Q: A tyrosine sits on a loop of limbic system-associated membrane protein from Pancrustacea, near strands bearing isoleucine, leucine and valines. That site is the target of an 82-residue helical minibinder.

Target sequence: MQYLILQVSWVRHRDIHLLTVGRYTYTSDQRFEALHSPHTEDWTLRIRYPQRKDSGIYECQISTTPPIGHPVYLTIVEPITIIIGAPDLFVNKGSTINLTCVVKYAPEPPPTMTWSHNTEIINFDSPRGGISLVTEKGPETTSRLMIQKAVPSDSGIYRCEPSNANPSSIKVHVVNEIEKGNDNDNDVTSNASFSNSGENYLA

Starting binder: MSYLEKLKKKKRELLAKLKSGTDVKEEELILLWFVVSYLYQKGGISEEEPDDIVKTAKKVKKSHPEFKDEAKPIIDLFKKAQ

This is the structural model for those sequences.
Amino acid sequence: MQYLILQVSWVRHRDIHLLTVGRYTYTSDQRFEALHSPHTEDWTLRIRYPQRKDSGIYECQISTTPPIGHPVYLTIVEPITIIIGAPDLFVNKGSTINLTCVVKYAPEPPPTMTWSHNTEIINFDSPRGGISLVTEKGPETTSRLMIQKAVPSDSGIYRCEPSNANPSSIKVHVVNEIEKGNDNDNDVTSNASFSNSGENYLA
Amino acid sequence: MSYLEKLKKKKRELLAKLKSGTDVKEEELILLWFVVSYLYQKGGISEEEPDDIVKTAKKVKKSHPEFKDEAKPIIDLFKKAQ
Repeated sequence: MQYLILQVSWVRHRDIHLLTVGRYTYTSDQRFEALHSPHTEDWTLRIRYPQRKDSGIYECQISTTPPIGHPVYLTIVEPITIIIGAPDLFVNKGSTINLTCVVKYAPEPPPTMTWSHNTEIINFDSPRGGISLVTEKGPETTSRLMIQKAVPSDSGIYRCEPSNANPSSIKVHVVNEIEKGNDNDNDVTSNASFSNSGENYLA
Repeated sequence: MSYLEKLKKKKRELLAKLKSGTDVKEEELILLWFVVSYLYQKGGISEEEPDDIVKTAKKVKKSHPEFKDEAKPIIDLFKKAQ
């Protein structure tokens, strides 16, 4: 017994709450469990279903004289999905729509990423043509959707949905070419035939 | 609140609970040992406190012999400080 008097206790700093002593769980939160690898001095605190509120300092203390404590800094992050340029992107008719979706803080690259336009999964084989996708997996996985020769029907909500993170959306506005530099433009006449983004600017 | 202030508050709560002698729990002694050990290492125990802490732990050890192994480390912590 004398060589086995050493015990490891886990305490949560936030509320000074005793979690475990040896293999015994003292907390009523059953997500917590102390794990000991046989024939080692390694004690691990397991937290099931971690939430951001679990972030903070957890300290193990060895029951020596004097006691030895080792703080462990736990940071729980949620995966997030970002579309660059959200919430709105304006694109001239005929140009390329270029949407970049980034997944940050995921524990692994998403196995799949899906793009949709107005609730319809994008069909890369459609007769429309000019639709391509480049995905680069890594610590921050990126998926770039490119749609060439934009037309007004390409307008709408584009949604990026990684399999391991919440989706994100961007509204794309395909506009007619914006007329440049006309301070005198009360002329209402011709822009109506070429520009749907035109107001009565020529007024 | 700082961590040291949380520990001092918890120390007062545990000592008050244990002095009452009502519904004494093993985990209260274990947590008291953790708290006072940490505070002692950081200089957060005033010179008069060890006597009160030791007296409380000895009282619990006497009234709850089943918890003697949990009370003893608290008592022993301050023996070596003297």

How do they meet?

A: The binder's first helix lies against the target's His13, Arg14 and Ile16. Its second runs from the target's Tyr26, across Val21, Leu18 and Val11, to Glu59, Gln61 and Pro67. Every structure and binding effect here is computed, not measured. Each mutant is built on and compared with the running best, initially the starting binder.

Q: What happens if the binder changes tyrosine 3 to phenylalanine and glutamate 27 to aspartate?

A: The predicted effect is neutral, so neither mutation is kept. Phe3 loses the hydrogen bond to the target's His13 but still rests against it and Ile16. The shorter Asp27 still reaches the target's Tyr26.

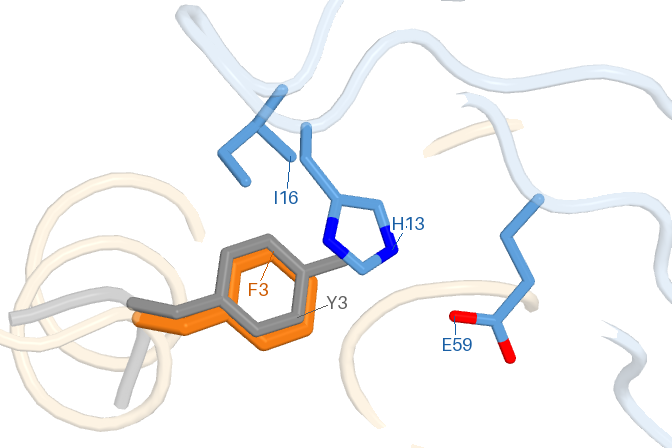
Tyrosine 3 to phenylalanine, with the old side chain gray, the new one orange, and target residues including His13 and Ile16 blue. Dashes in these pictures mark polar contacts in a single prediction; a bond that most other predictions lack is treated as absent in the text.

Q: And leucine 31 to isoleucine?

A: A predicted loss, so leucine stays. The side chain keeps the target's Val11 but trades Ile16 for Leu18, and the binder's Lys6 loses its hydrogen bond to the backbone of target Arg14. Branching nearer the backbone may fit this hydrophobic patch less well.

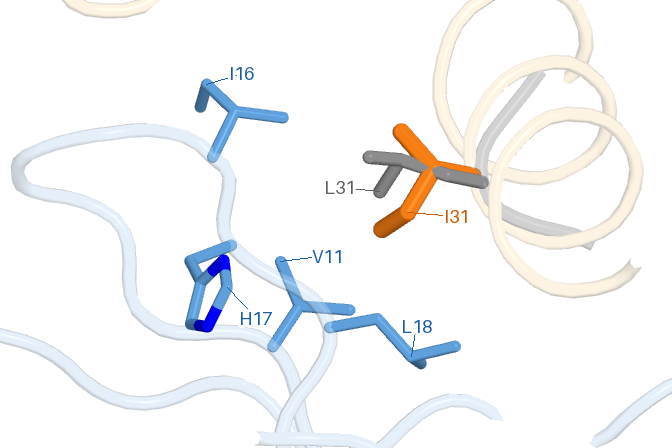
Leucine 31 to isoleucine, with the target's Val11, Ile16 and Leu18.

Q: What about lysine 10 to proline?

A: The predicted loss is large, and the mutant is dropped. Lys10 lies against the target's Ile16, whereas the mutant cannot be placed reliably on the target. Proline lacks the backbone hydrogen a helix needs and probably distorts the first helix.

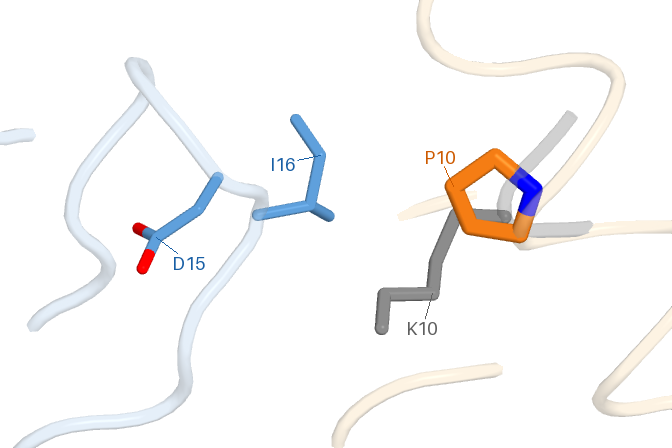
Lysine 10 to proline, with the target's Asp15 and Ile16.

Q: Suppose lysine 10 to isoleucine comes with phenylalanine 34 to methionine?

A: The pair brings a large predicted loss and is discarded. The original side chains touch the target's Ile16 and its Val11, Glu59 and Gln61, respectively, but the mutant has no dependable modelled position. Either mutation could be responsible.

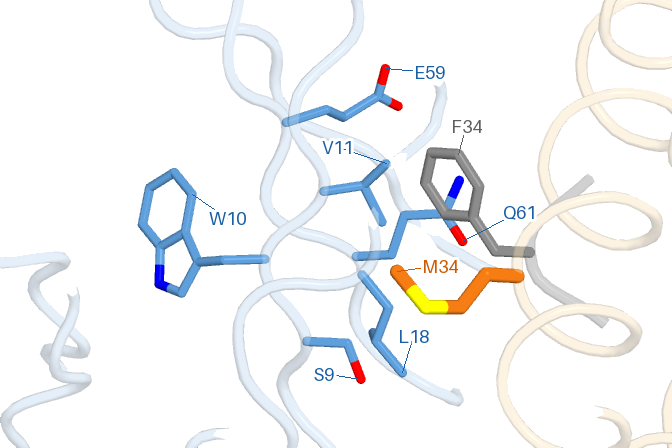
Phenylalanine 34 to methionine, with target residues including Val11, Glu59 and Gln61.

Q: How do phenylalanine 34 to serine and leucine 77 to methionine fare?

A: Their predicted effect is negative, so both are left behind. How this mutant sits is uncertain. The binder's Leu77 has no lasting target contact, while serine is too small to cover what Phe34 does, making position 34 the likelier cause.

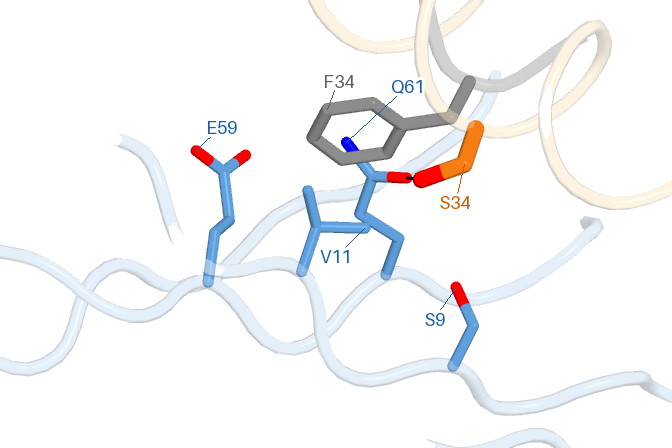
Phenylalanine 34 to serine, with the target's Ser9, Val11, Glu59 and Gln61.

Q: What does tryptophan 33 to arginine do?

A: It gives a predicted gain and joins the running best. Tryptophan lies against the target's Gln61, Ser63 and Pro67, while arginine hydrogen-bonds to its Gln7. This largely polar corner may accommodate a flexible side chain more easily than the bulky double ring.

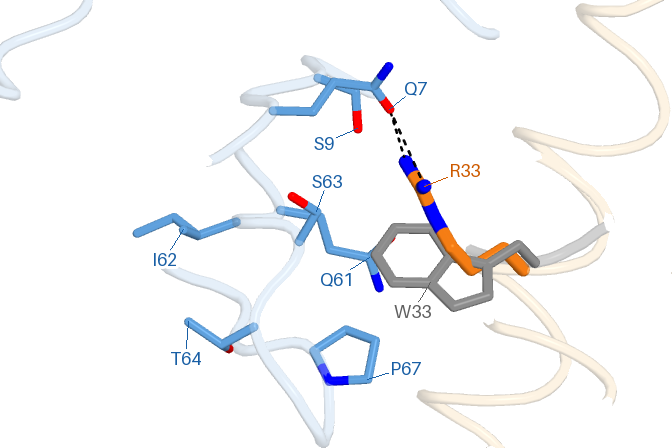
Tryptophan 33 to arginine, with target residues including Gln7, Gln61, Ser63 and Pro67.

Q: And phenylalanine 34 to tyrosine with valine 35 to leucine?

A: The predicted effect is strongly negative, and the running best stands. Val35 only grazes the target's Ile16, beside Phe34's broader contact. Both replacements add bulk and might crowd the interface, but no trustworthy arrangement emerges to show this.

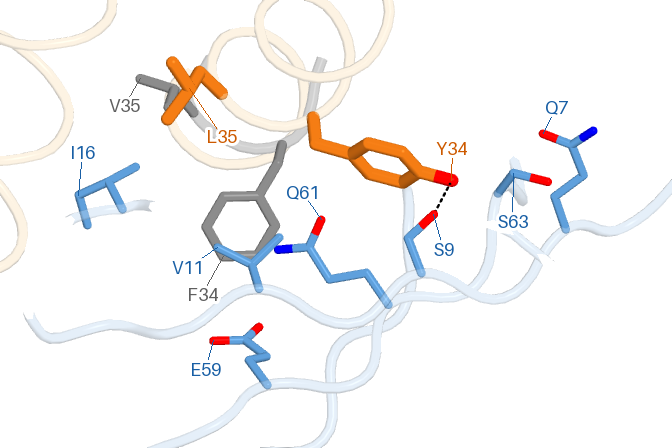
Phenylalanine 34 to tyrosine and valine 35 to leucine, with target residues including Val11, Ile16, Glu59 and Gln61.

Q: What comes of tyrosine 38 to lysine with aspartate 69 to glutamate?

A: A predicted gain, and both are carried forward. Tyrosine simply leans on the target's Glu59, while lysine keeps that contact and adds a salt bridge. Binder position 69 makes no persistent target contact either way, so charge pairing is the plausible explanation, though it is not isolated.

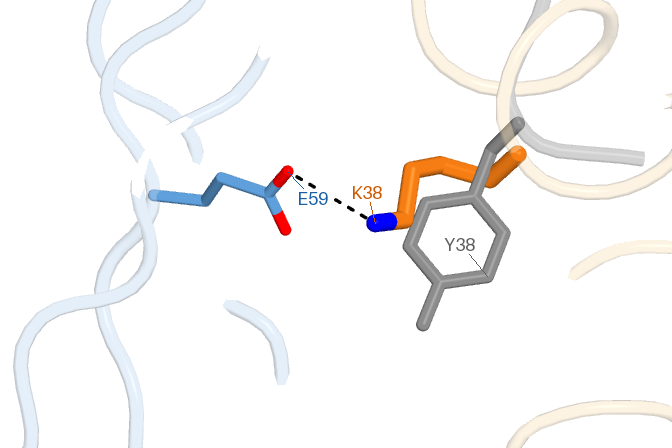
Tyrosine 38 to lysine, with the target's Glu59.

Q: What about glutamate 27 to aspartate with lysine 38 to phenylalanine?

A: This mutant shows a predicted loss and is set aside. Asp27 still meets the target's Tyr26. Phe38 touches the target's Glu59 without a salt bridge, and the binder's Arg33 slips off target Pro67. Since Asp27 appears earlier in a neutral pair, suspicion falls on the missing positive charge.

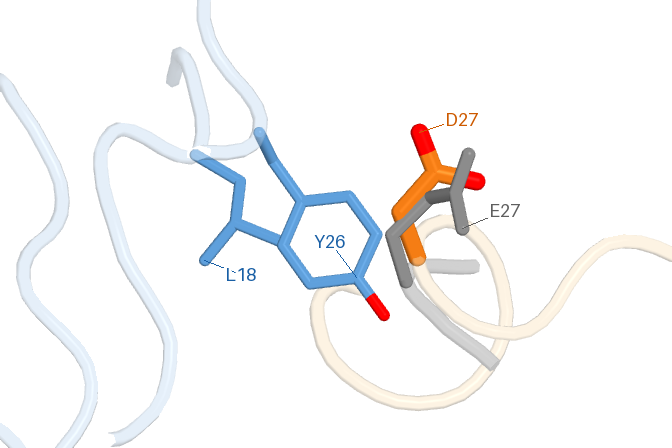
Glutamate 27 to aspartate, with the target's Leu18 and Tyr26.

Q: And arginine 33 to phenylalanine with serine 37 to tyrosine?

A: There is no clear predicted change, so neither is adopted. In the running best, Arg33 hydrogen-bonds to the target's Gln7 and Gln61, and Ser37 to Gln61. The rings give up those bonds but keep contact with the target's Pro67. Aromatic contact with proline may compensate.

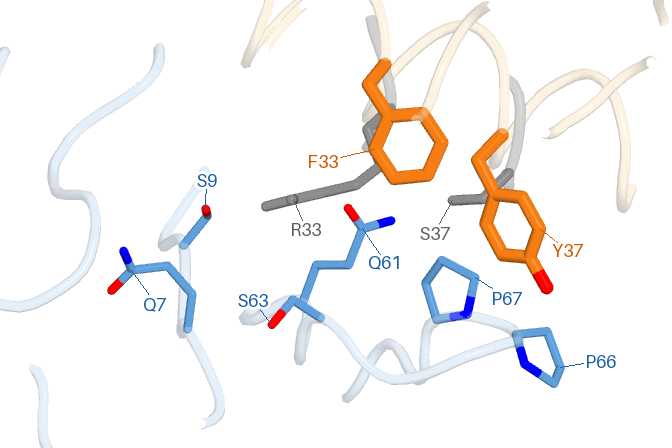
Arginine 33 to phenylalanine and serine 37 to tyrosine, with target residues including Gln7, Gln61 and Pro67.

Q: How about tyrosine 3 to leucine with lysine 6 to isoleucine?

A: The predicted effect is neutral, and the running best is unchanged. Leu3 keeps contact with the target's His13 but loses the hydrogen bond and the touch on Ile16. Ile6 only brushes the target and loses the bond to its Arg14 backbone. The binder's Phe34 now reaches target Ile16, perhaps offsetting this.

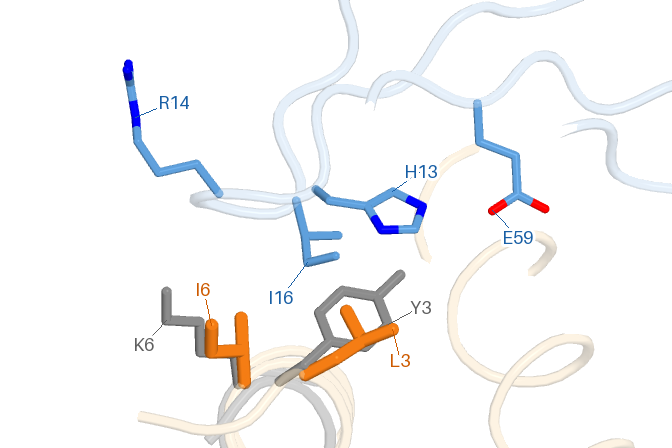
Tyrosine 3 to leucine and lysine 6 to isoleucine, with target residues including His13, Arg14 and Ile16.

Q: What does lysine 6 to arginine do?

A: It yields neither a predicted gain nor a loss, so lysine remains. Arginine keeps the hydrogen bond to the target's Arg14 backbone, adds another to the His13 backbone and touches Ile16. Such bonds may be worth little where water competes for them.

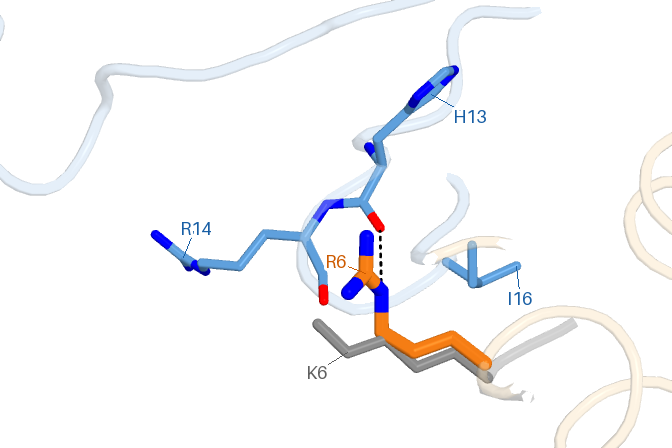
Lysine 6 to arginine, with the target's His13, Arg14 and Ile16.

Q: And tyrosine 3 to phenylalanine with glutamate 26 to aspartate?

A: The predicted effect is positive, and this becomes the running best. Phe3 stays against the target's His13 and Ile16 without the hydrogen bond. Asp26 preserves the bond to the target's Tyr26 and also nestles against it, while the binder's Glu27 gains contact with target Leu18. Phe3's earlier neutral pairing hints that the shorter acid helps, but neither mutation is tested alone.

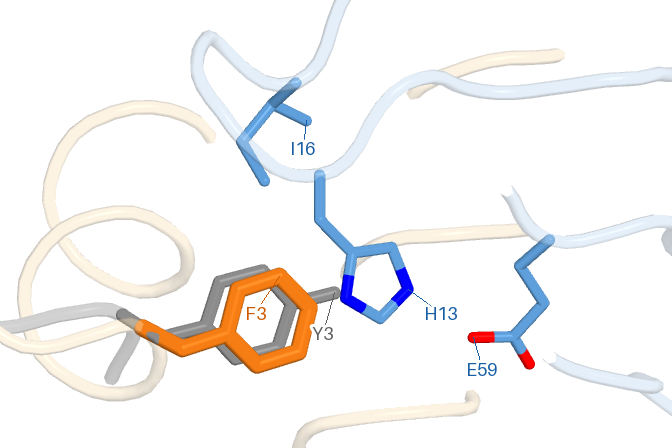
Tyrosine 3 to phenylalanine, with target residues including His13 and Ile16.

Q: What about glutamate 27 to glycine?

A: The prediction is essentially unchanged, and glutamate is retained. Glycine all but abandons the target's Leu18 and Tyr26, and the binder's Asp26 loses its hydrogen bond to that tyrosine. These contacts appear dispensable here.

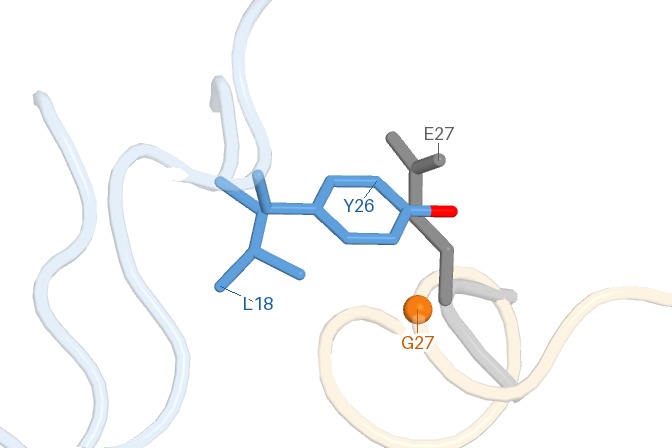
Glutamate 27 to glycine, with the target's Leu18 and Tyr26.

Q: And glutamate 27 to leucine?

A: That is a predicted loss and is not kept. Leucine touches the target's Leu18 and Tyr26 just as glutamate does, so the contacts leave the result unexplained.

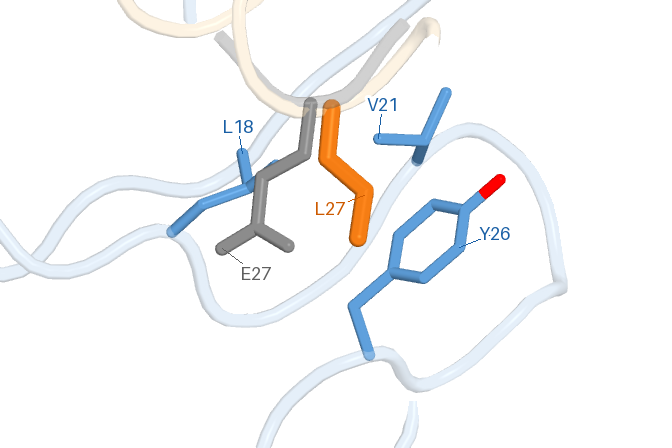
Glutamate 27 to leucine, with the target's Leu18, Val21 and Tyr26.

Q: What happens with phenylalanine 34 to asparagine?

A: A large predicted loss rules it out. Asparagine hydrogen-bonds to the target's Ser9 and keeps Gln61, but leaves Val11 and Glu59. The binder's Arg33 also swaps its bonds with target Gln7 and Gln61 for the Thr64 backbone. This lone mutation suggests that a small polar group cannot replace the ring's nonpolar cover.

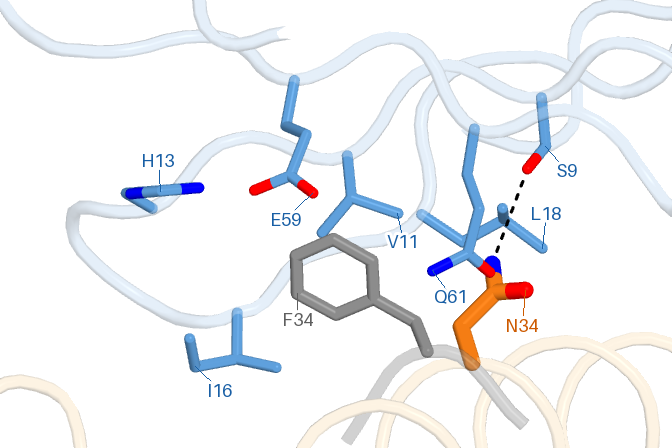
Phenylalanine 34 to asparagine, with target residues including Ser9, Val11, Glu59 and Gln61.

Q: And isoleucine 30 to lysine with serine 37 to leucine?

A: The predicted effect is sharply negative, so both are rejected. Lys30 keeps the target's Val21 but loses Leu18. Leu37 keeps the target's Pro67 but cannot hydrogen-bond to Gln61, and the binder's Arg33 lets go of target Gln7. Since position 37 accepts tyrosine in a neutral pair, a charge on the hydrophobic patch seems the likelier cause.

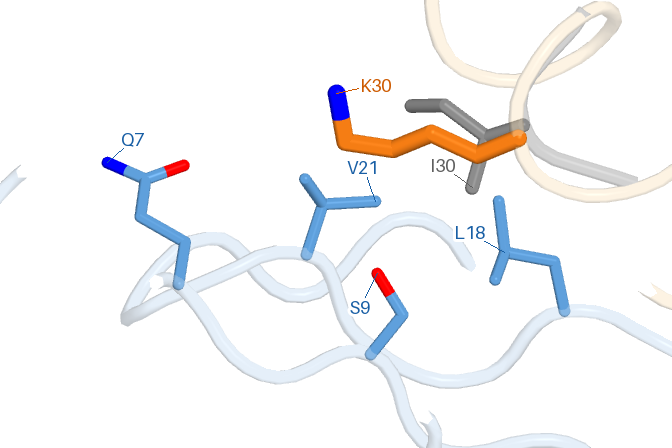
Isoleucine 30 to lysine, with target residues including Leu18 and Val21.

Q: Which design is best overall?

A: The one combining tyrosine 3 to phenylalanine, glutamate 26 to aspartate, tryptophan 33 to arginine, tyrosine 38 to lysine and aspartate 69 to glutamate. It shows a large predicted gain over the start, with a confidently modelled interface.

Final binder: MSFLEKLKKKKRELLAKLKSGTDVKDEELILLRFVVSKLYQKGGISEEEPDDIVKTAKKVKKSHPEFKEEAKPIIDLFKKAQ

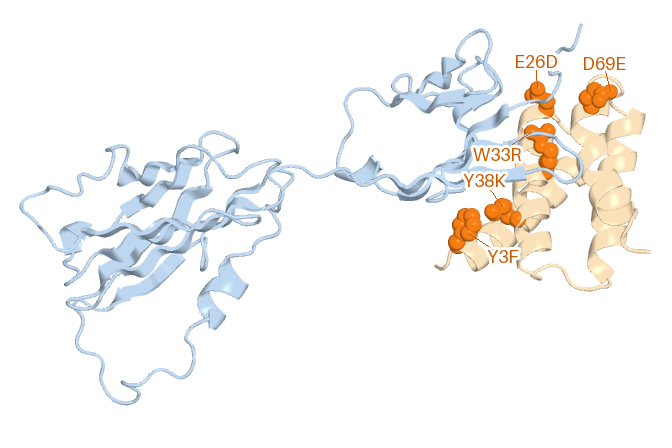
The final complex, with the target pale blue, the binder pale orange and side chains that differ from the start as orange spheres.

Q: What does this target want from a binder?

A: The predictions favor a nonpolar center on the second helix, with the binder's Ile30, Leu31 and Phe34 covering the target's Val11, Leu18, Val21 and Ile16. Every mutant altering one of those binder positions shows a predicted loss, though most carry another mutation too.

Around that center, they favor polar partners: binder Lys38 for target Glu59, binder Asp26 for target Tyr26, and binder Arg33 and Ser37 for target Gln7 and Gln61, although aromatic rings at 33 and 37 together do about as well. On the first helix, binder positions 3 and 6 are tolerant, while Lys10 is best left against the target's Ile16.

The predictions argue against proline at binder position 10, leucine at 27, isoleucine at 31 and small polar residues at 34, and more tentatively against a charge at 30 or losing the positive charge at 38.